Editing a nanobody against Klumppvirus Gp14

A tryptophan on a strand of Gp14, a Klumppvirus protein, is the landmark of this binding site. The starting nanobody (VHH) surrounds it with side chains from CDR1, CDR2 and the framework, while CDR3 reaches a neighboring tryptophan and isoleucine. All structures and outcomes here are a structural model's predictions, plausible but never measured.

Target sequence, possibly a single domain: MDILEAVLSDYMNNLPKRYSVSVEGDSENTNFDISVVGTSKGANCYISGGLIVADFWEWEHGEIEEIRSVEYTDIQKLKTSLARIR

Starting nanobody: QVQLVESGGGLVQPGGSLRLSCVDSRSISSSNILNWYRQAPGKERELVAALLPAGNPFYADSVKGRFTISRDNAKNTVYLQMRDLKPEDTAVYYCNLIDIRGLDYSPWGQGTQVTVSS

This is the structural model for those sequences.
């Protein structure tokens, strides 16, 4: 089992109340759709190529846009990025 | 192909209430964004409300305090509860859905007519 996959899943199962998460996909292709409570922003997170990938999105006036996609080897850096969403 | 069906419109007097429904027979996931728009004759379609993932709502200034968006997961339905209706709320109301993973928008449905008149 991939250590990053286990760490990501553990974080997602224990998210602070500031976030909400929806889990999509199957046992081979799990995606975590995170939204930041009180904002129109969030991220779709998953494992790809042995890395944590976060596709950050924003919704504005009926339209959604992917702002950036970032790869992480360290769950703490993902946590920091999510904490900056306002 | 995602197909949304709007319903619940009708004729109502000023100050009245209506509850609109938006239904997807397959499923409305909490990871999707559902927008409500309206279009009056001779005007452009405008966003009035949205339900973002995890139930975070948005309202246009013209409807804040009067409209409430909500979801019933057991029925795969999102509601727009409209209160204190005014003649300027007269329009055809449409919903559409955004799948945030693919940034895919649902096609426009037929809409549901709301008419506010004495």
């Amino acid at each position: 089992m991939d250590i990053l996959e286990a760490v990501l899943s553990d974080y997602m199962n224990n998210l602070p109340k500031r976030y909400s998460v929806s889990v999509e996909g199957d046992s081979e292709n799990t995606n975590f759709d995170i939204s930041v409570v009180g904002t129109s922003k969030g991220a779709n997170c998953y494992i790809s190529g042995g890395l944590i990938v976060a596709d950050f999105w924003e919704w504005e006036h009926g339209e959604i846009e992917e702002i950036r996609s970032v790869e992480y080897t360290d769950i703490q850096k993902l946590k920091t990025s999510l904490a900056r969403i306002r | 192909q995602v197909q949304l069906v709007e319903s619940g419109g009708g004729l109502v007097q000023p100050g009245g209430s209506l509850r609109l429904s938006c239904v997807d027979s397959r499923s409305i996931s909490s990871s999707n964004i559902l927008n409500w728009y309206r279009q009056a004759p001779g005007k452009e379609r405008e966003l009035v409300a949205a339900l973002l993932p995890a139930g975070n709502p948005f309202y246009a200034d013209s409807v804040k305090g009067r409209f409430t968006i909500s979801r019933d997961n057991a029925k795969n339905t999102v509601y727009l509860q409209m209160r204190d209706l005014k003649p300027e709320d007269t329009a055809v109301y449409y919903c559409n859905l955004i799948d945030i993973r693919g940034l895919d928008y649902s096609p426009w449905g037929q809409g549901t007519q709301v008419t506010v008149s004495s």

Numbering is sequential along each chain, not by an antibody scheme. Each step edits the nanobody and is compared with the baseline, the best design so far.

Step 1. Problem: How does CDR3 fare with phenylalanine in place of Ile98 and leucine in place of Ile100? Solution: The pair is computed to be unfavorable and is dropped. Both isoleucines lie against the target's Ile64, and Ile100 also meets its Trp57. The variant has no reliable placement, so although a phenyl ring may crowd this patch, neither edit can be singled out.

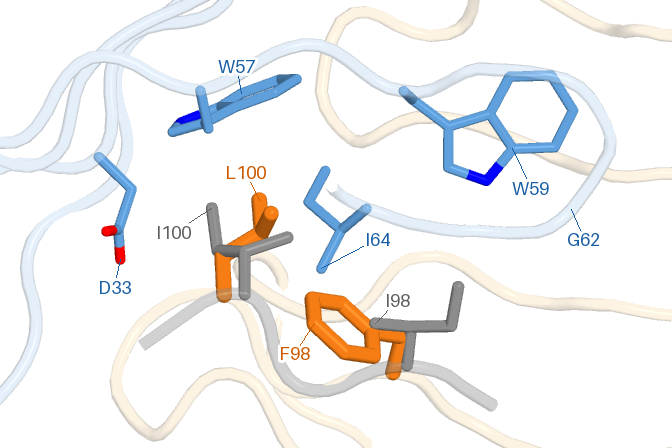
Phenylalanine at 98 and leucine at 100 near target Trp57 and Ile64, with old side chains gray, new ones orange and target residues blue. Only one of the repeated predictions is pictured each time, with dashes for its possible hydrogen bonds; the text follows the consensus of the predictions, so the two can differ.

Step 2. Problem: What follows from alanine in place of Ile98 and glutamate in place of Arg101? Solution: Predicted affinity falls, and the baseline stays. The model cannot settle on a binding arrangement. Alanine may be too short to cover the target's Ile64, and glutamate may be repelled by target Glu24, which arginine touches; either could be responsible.

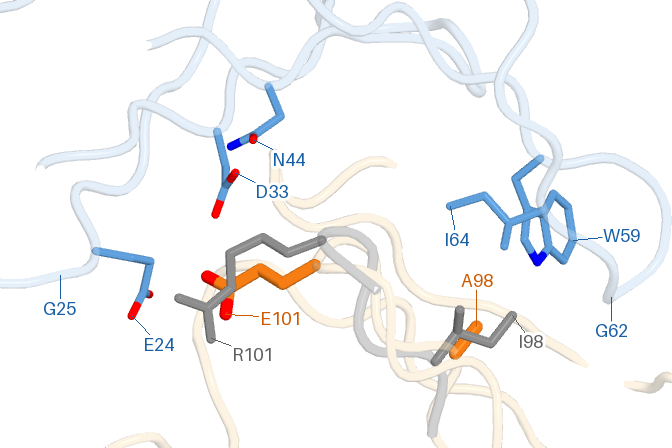
Alanine at 98 and glutamate at 101, with the variant laid onto the earlier pose, near target Glu24 and Ile64.

Step 3. Problem: What about glycine in place of Ser30 in CDR1, with lysine in place of Phe58 in CDR2? Solution: The pair is predicted to be tolerated, with no real gain, and is not kept. Ser30's hydrogen bond to the target's Ser22 fades to a slight touch. Lysine still rests against target Trp59, its long carbon chain perhaps standing in for the ring.

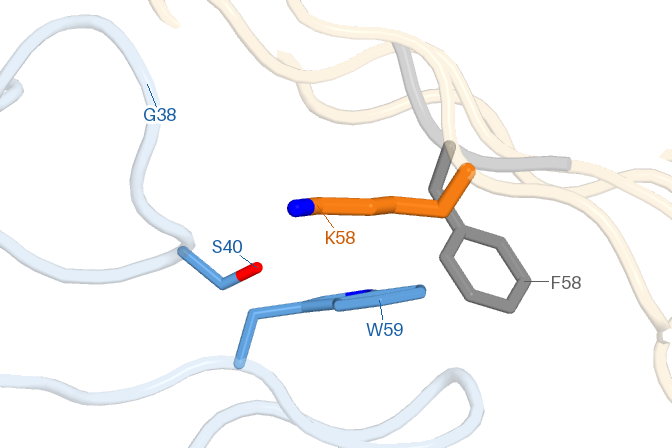
Lysine in place of Phe58, with target Ser40 and Trp59.

Step 4. Problem: Does position 98 accept arginine in place of Ile98? Solution: This variant is less likely to bind, by the model, and is set aside. Isoleucine's contact with the target's Ile64 gives way to an uncertain pose. Together with the earlier variants here, this suggests a need for a medium-sized nonpolar side chain, though only arginine is tested alone.

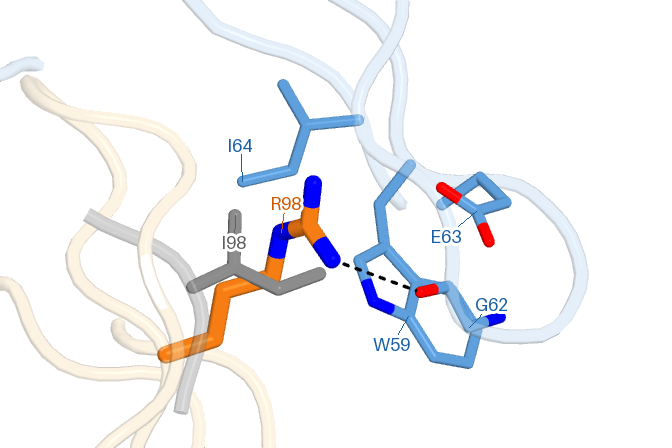
Arginine in place of Ile98, near target Glu63 and Ile64.

Step 5. Problem: Farther along CDR3, what does phenylalanine in place of Leu103 do? Solution: The edit is predicted to be advantageous and enters the baseline. Phenylalanine retains leucine's contacts with the target's Ile64 and Glu66 and also reaches its Trp57. The broader ring probably covers more of this nonpolar surface.

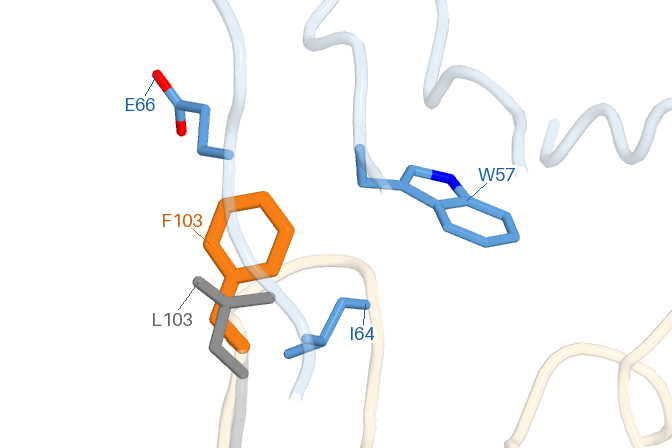
Phenylalanine in place of Leu103, with target Trp57, Ile64 and Glu66.

Step 6. Problem: What is the effect of serine in place of Asn35 in CDR1? Solution: Predicted affinity falls sharply, so asparagine stays. Its amide hydrogen-bonds to the target's Trp59 and the backbone of Gly62, whereas the serine variant cannot be placed with confidence. A short hydroxyl side chain is probably unable to bridge those partners.

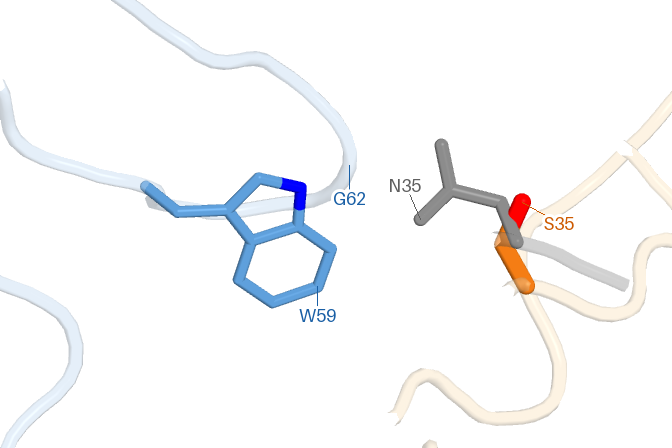
Serine in place of Asn35, near target Trp59 and Gly62.

Step 7. Problem: How does tryptophan in place of Ile33, also in CDR1, compare? Solution: It scores below the baseline and is discarded. Isoleucine sits against the target's Trp59, but with tryptophan no dependable pose emerges. Aromatic rings can stack well, yet a second indole may not fit here.

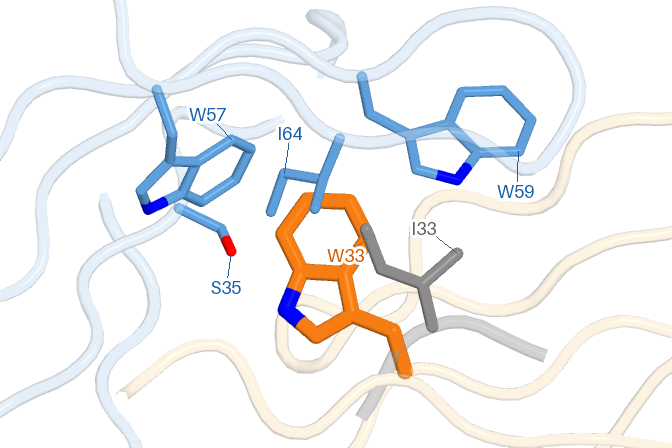
Tryptophan in place of Ile33, near target Trp57 and Trp59.

Step 8. Problem: What happens with leucine in place of Ile100 and threonine in place of Arg101? Solution: The design is more likely to bind, by the model, and both edits are carried forward. Leucine keeps the target's Trp57 but leaves its Asp33 and Ile64. Threonine keeps target Asn31, leaves Glu24 and hydrogen-bonds to Asp33, a natural partner for a hydroxyl. The nanobody's Phe103 also gains target Asp55. These changes apparently outweigh the loss of Ser30's bond to target Ser22 and the approach of nanobody Asp99 to the like-charged target Asp33.

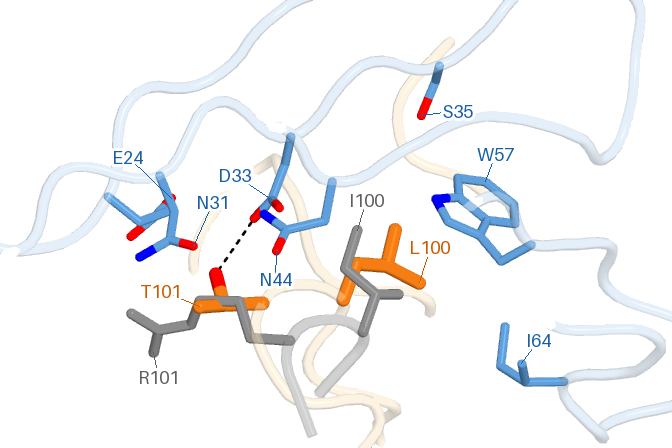
Leucine at 100 and threonine at 101, with target Asn31, Asp33 and Trp57.

Step 9. Problem: In CDR2, what comes of aspartate in place of Asn56? Solution: The edit is computed to be strongly unfavorable and is rejected. Asn56 has no lasting contact in this baseline, and aspartate only grazes the target's Gly38. Elsewhere, the nanobody's Asn35 loses its bond to target Trp59, and its Ala54 leaves target Val37. Added negative charge may unsettle the fit against this acidic target, though the local contacts hardly explain so large an effect.

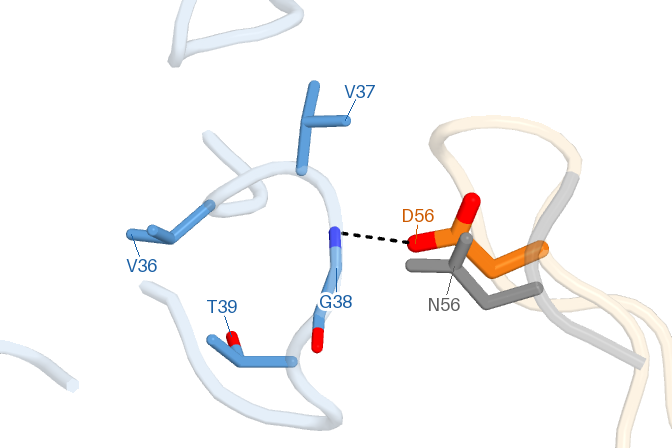
Aspartate in place of Asn56, near target Val37, Gly38 and Thr39.

Step 10. Problem: What does glycine in place of Ser30 do by itself on the current baseline? Solution: Predicted affinity rises, and glycine is adopted. Serine by now only brushes the target's Ser22, while glycine's backbone hydrogen-bonds to target Glu24. The nanobody's Ser31 gives up its bonds to target Glu24 and Asp33. Glycine's flexibility may let CDR1 settle differently. Step 3 has another baseline and a second edit, so the results need not agree.

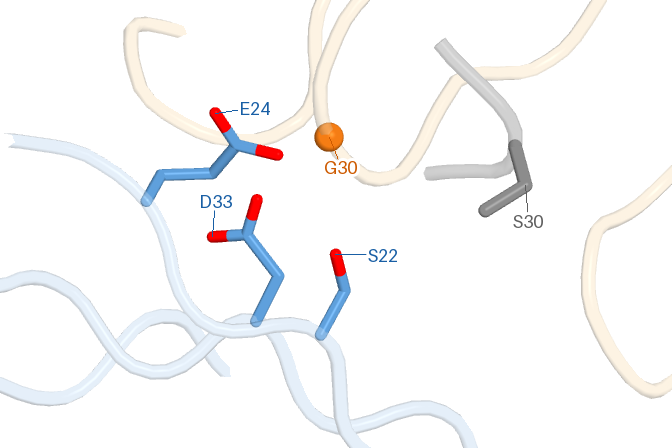
Glycine in place of Ser30, with the old binder laid onto the new pose, near target Ser22 and Glu24.

Step 11. Problem: What is the result of restoring isoleucine in place of Leu100? Solution: The reversal scores below the baseline, so leucine remains. Both residues touch the target's Trp57. Isoleucine adds target Ile64, as does the nanobody's Phe103, and hydrogen bonds form from nanobody Ser31 to target Glu24 and from the Thr101 backbone to target Asn44. However, the nanobody's Gly30, Ile33 and Asn35 lose contacts with target Glu24, Trp57 and Gly62, respectively. This isolates a preference for leucine in this setting, perhaps because its branching lets CDR1 sit better.

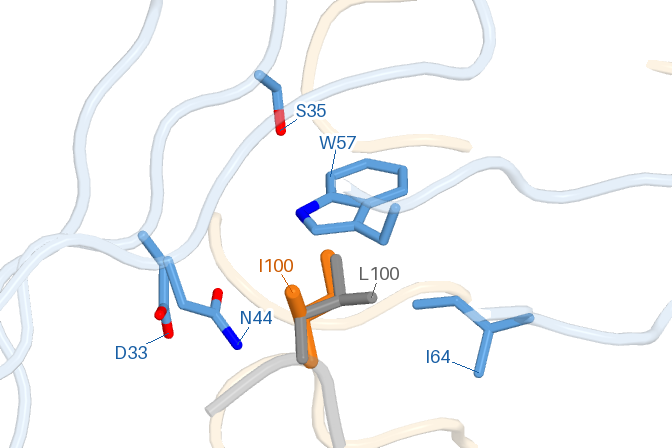
Isoleucine in place of Leu100, with target Trp57 and Ile64.

Step 12. Problem: How does CDR2 respond to leucine in place of Gly55? Solution: The edit is predicted to be severely damaging and is not retained. Glycine skims the target's Gly38 and Thr39, and with leucine the model finds no convincing pose. The turn may need glycine's backbone freedom or lack room for a side chain.

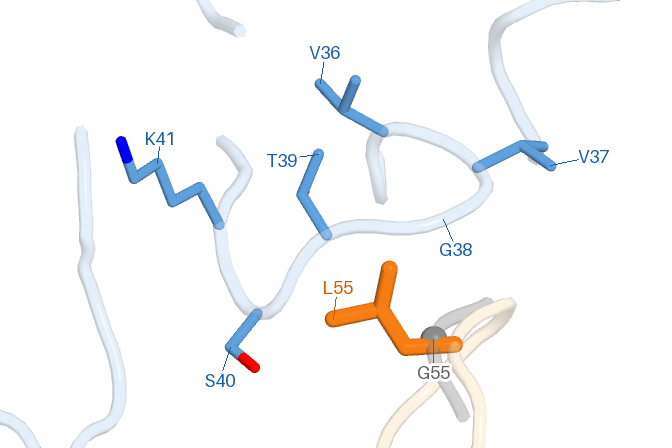
Leucine in place of Gly55, with the variant laid onto the earlier pose, near target Gly38 and Thr39.

Step 13. Problem: What changes with histidine in place of Ser29 in CDR1? Solution: Predicted affinity holds about level, and the baseline stands. Serine's faint contact with the target's Glu24 disappears, and histidine finds no regular partner, suggesting a peripheral position. The nanobody loses Gly30's backbone bond to target Glu24 but gains one from the Thr101 backbone to target Asn44.

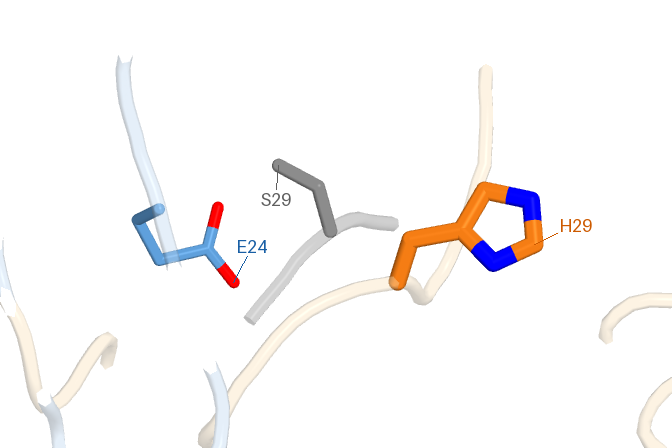
Histidine in place of Ser29, with target Glu24.

Step 14. Problem: What about leucine in place of Ala50 in CDR2? Solution: The variant is far less likely to bind, by the model, so alanine is kept. Its methyl group lies directly against the target's Trp59, and the leucine variant has no trustworthy placement. The larger side chain probably takes space that the indole needs.

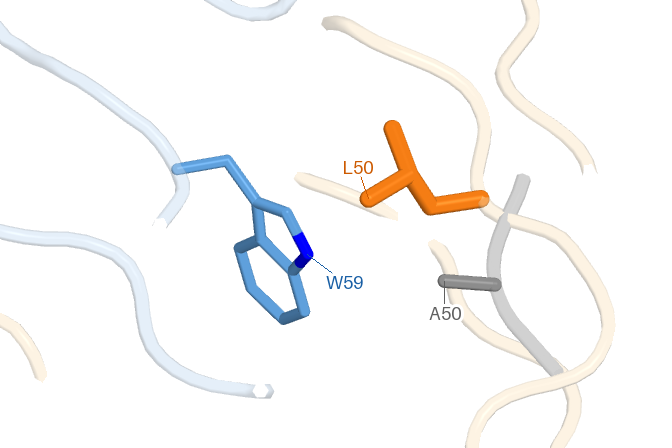
Leucine in place of Ala50, with target Trp59.

Step 15. Problem: How do glutamine in place of Leu52 and proline in place of Ala54 fare in CDR2? Solution: The pair scores far below the baseline and is dropped. Leu52 contacts the target's Ser40 and Trp59; Ala54 contacts its Ser35 and Val37 and forms a backbone-to-backbone hydrogen bond with its Gly38. The variant's pose is unresolved. Glutamine adds polarity beside the indole, and proline lacks a backbone NH and stiffens the loop, so either could be at fault.

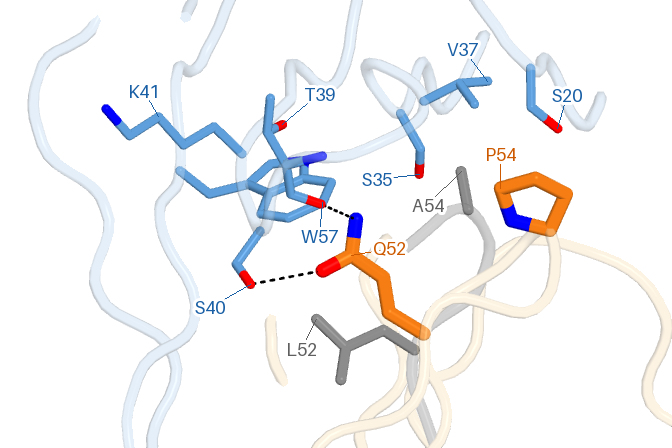
Glutamine at 52 and proline at 54, near target Ser35, Val37 and Ser40.

Step 16. Problem: What follows from tyrosine in place of Ser31 in CDR1 and serine in place of Tyr105 in CDR3? Solution: Predicted affinity falls steeply, and neither edit is kept. Ser31 touches the target's Asp33, while Tyr105 lies against its Glu63 and hydrogen-bonds to that residue and the Ile64 backbone. Neither replacement holds a contact. Other contacts shift too, including the loss of nanobody Asn35's bond to target Gly62. Removing the Tyr105 anchor is a plausible cause, but it is not isolated.

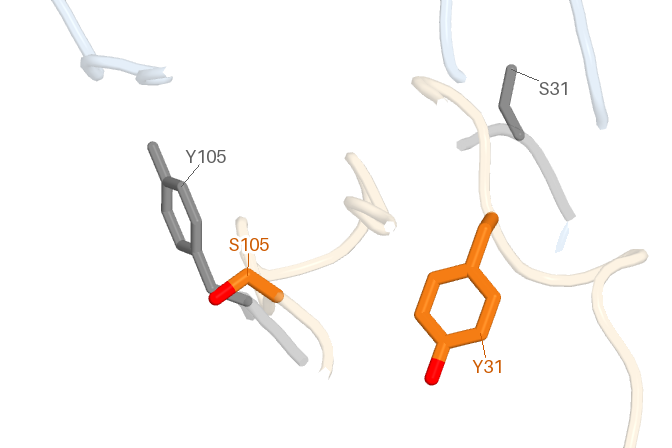
Tyrosine at 31 and serine at 105, with the old binder laid onto the new pose and no target residue close enough to draw.

Step 17. Problem: What do asparagine in place of Gly102 and glutamate in place of Asp104 do in CDR3? Solution: The pair is computed to be favorable and joins the baseline. Neither position consistently touches the target before or after, and nanobody Gly30's backbone bond to target Glu24 is lost. The contacts do not explain the gain; an effect on loop shape is one possibility.

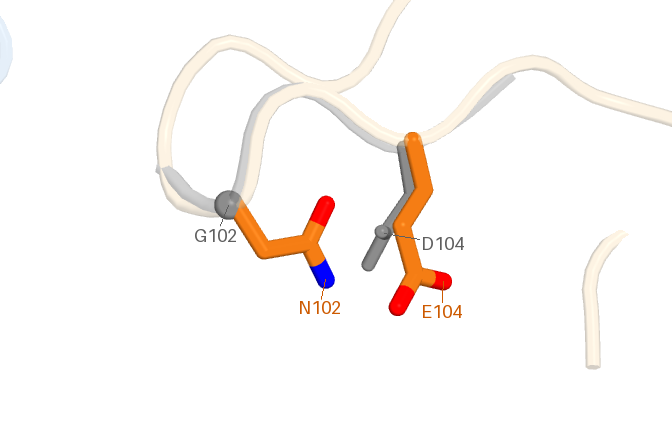
Asparagine at 102 and glutamate at 104, with no target residue close enough to draw.

The design from step 17 is the best overall, scoring far above the start with a confidently predicted interface. It carries Gly30, Leu100, Thr101, Asn102, Phe103 and Glu104.

Final nanobody: QVQLVESGGGLVQPGGSLRLSCVDSRSISGSNILNWYRQAPGKERELVAALLPAGNPFYADSVKGRFTISRDNAKNTVYLQMRDLKPEDTAVYYCNLIDLTNFEYSPWGQGTQVTVSS

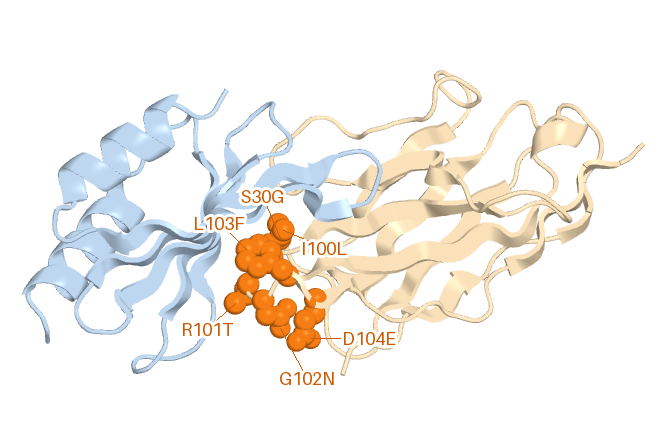
The whole final complex, with the target pale blue, the binder pale orange and side chains that differ from the start as orange spheres.

The predictions favor a close fit around the target's Trp59: a small Ala50, aliphatic Ile33, Leu47 and Leu52, and Phe58, where lysine also appears tolerated. They favor an amide at nanobody position 35, bonding to target Trp59 and the Gly62 backbone, which framework Tyr37 also reaches.

Along the target's Trp57 and Ile64, the predictions favor Ile98, Leu100 and an aromatic Phe103. Nanobody Thr101 offers a hydroxyl to target Asp33, and Tyr105 holds target Glu63 and the Ile64 backbone. Glycine suits nanobody positions 30 and 55, although Gly30's bond to target Glu24 seems dispensable.

The predictions argue against extra bulk at nanobody positions 33, 50 and 55, serine at 35, aspartate at 56 and arginine at 98. The paired edits at 52 and 54, and at 31 and 105, are also best avoided, though their individual costs remain unknown.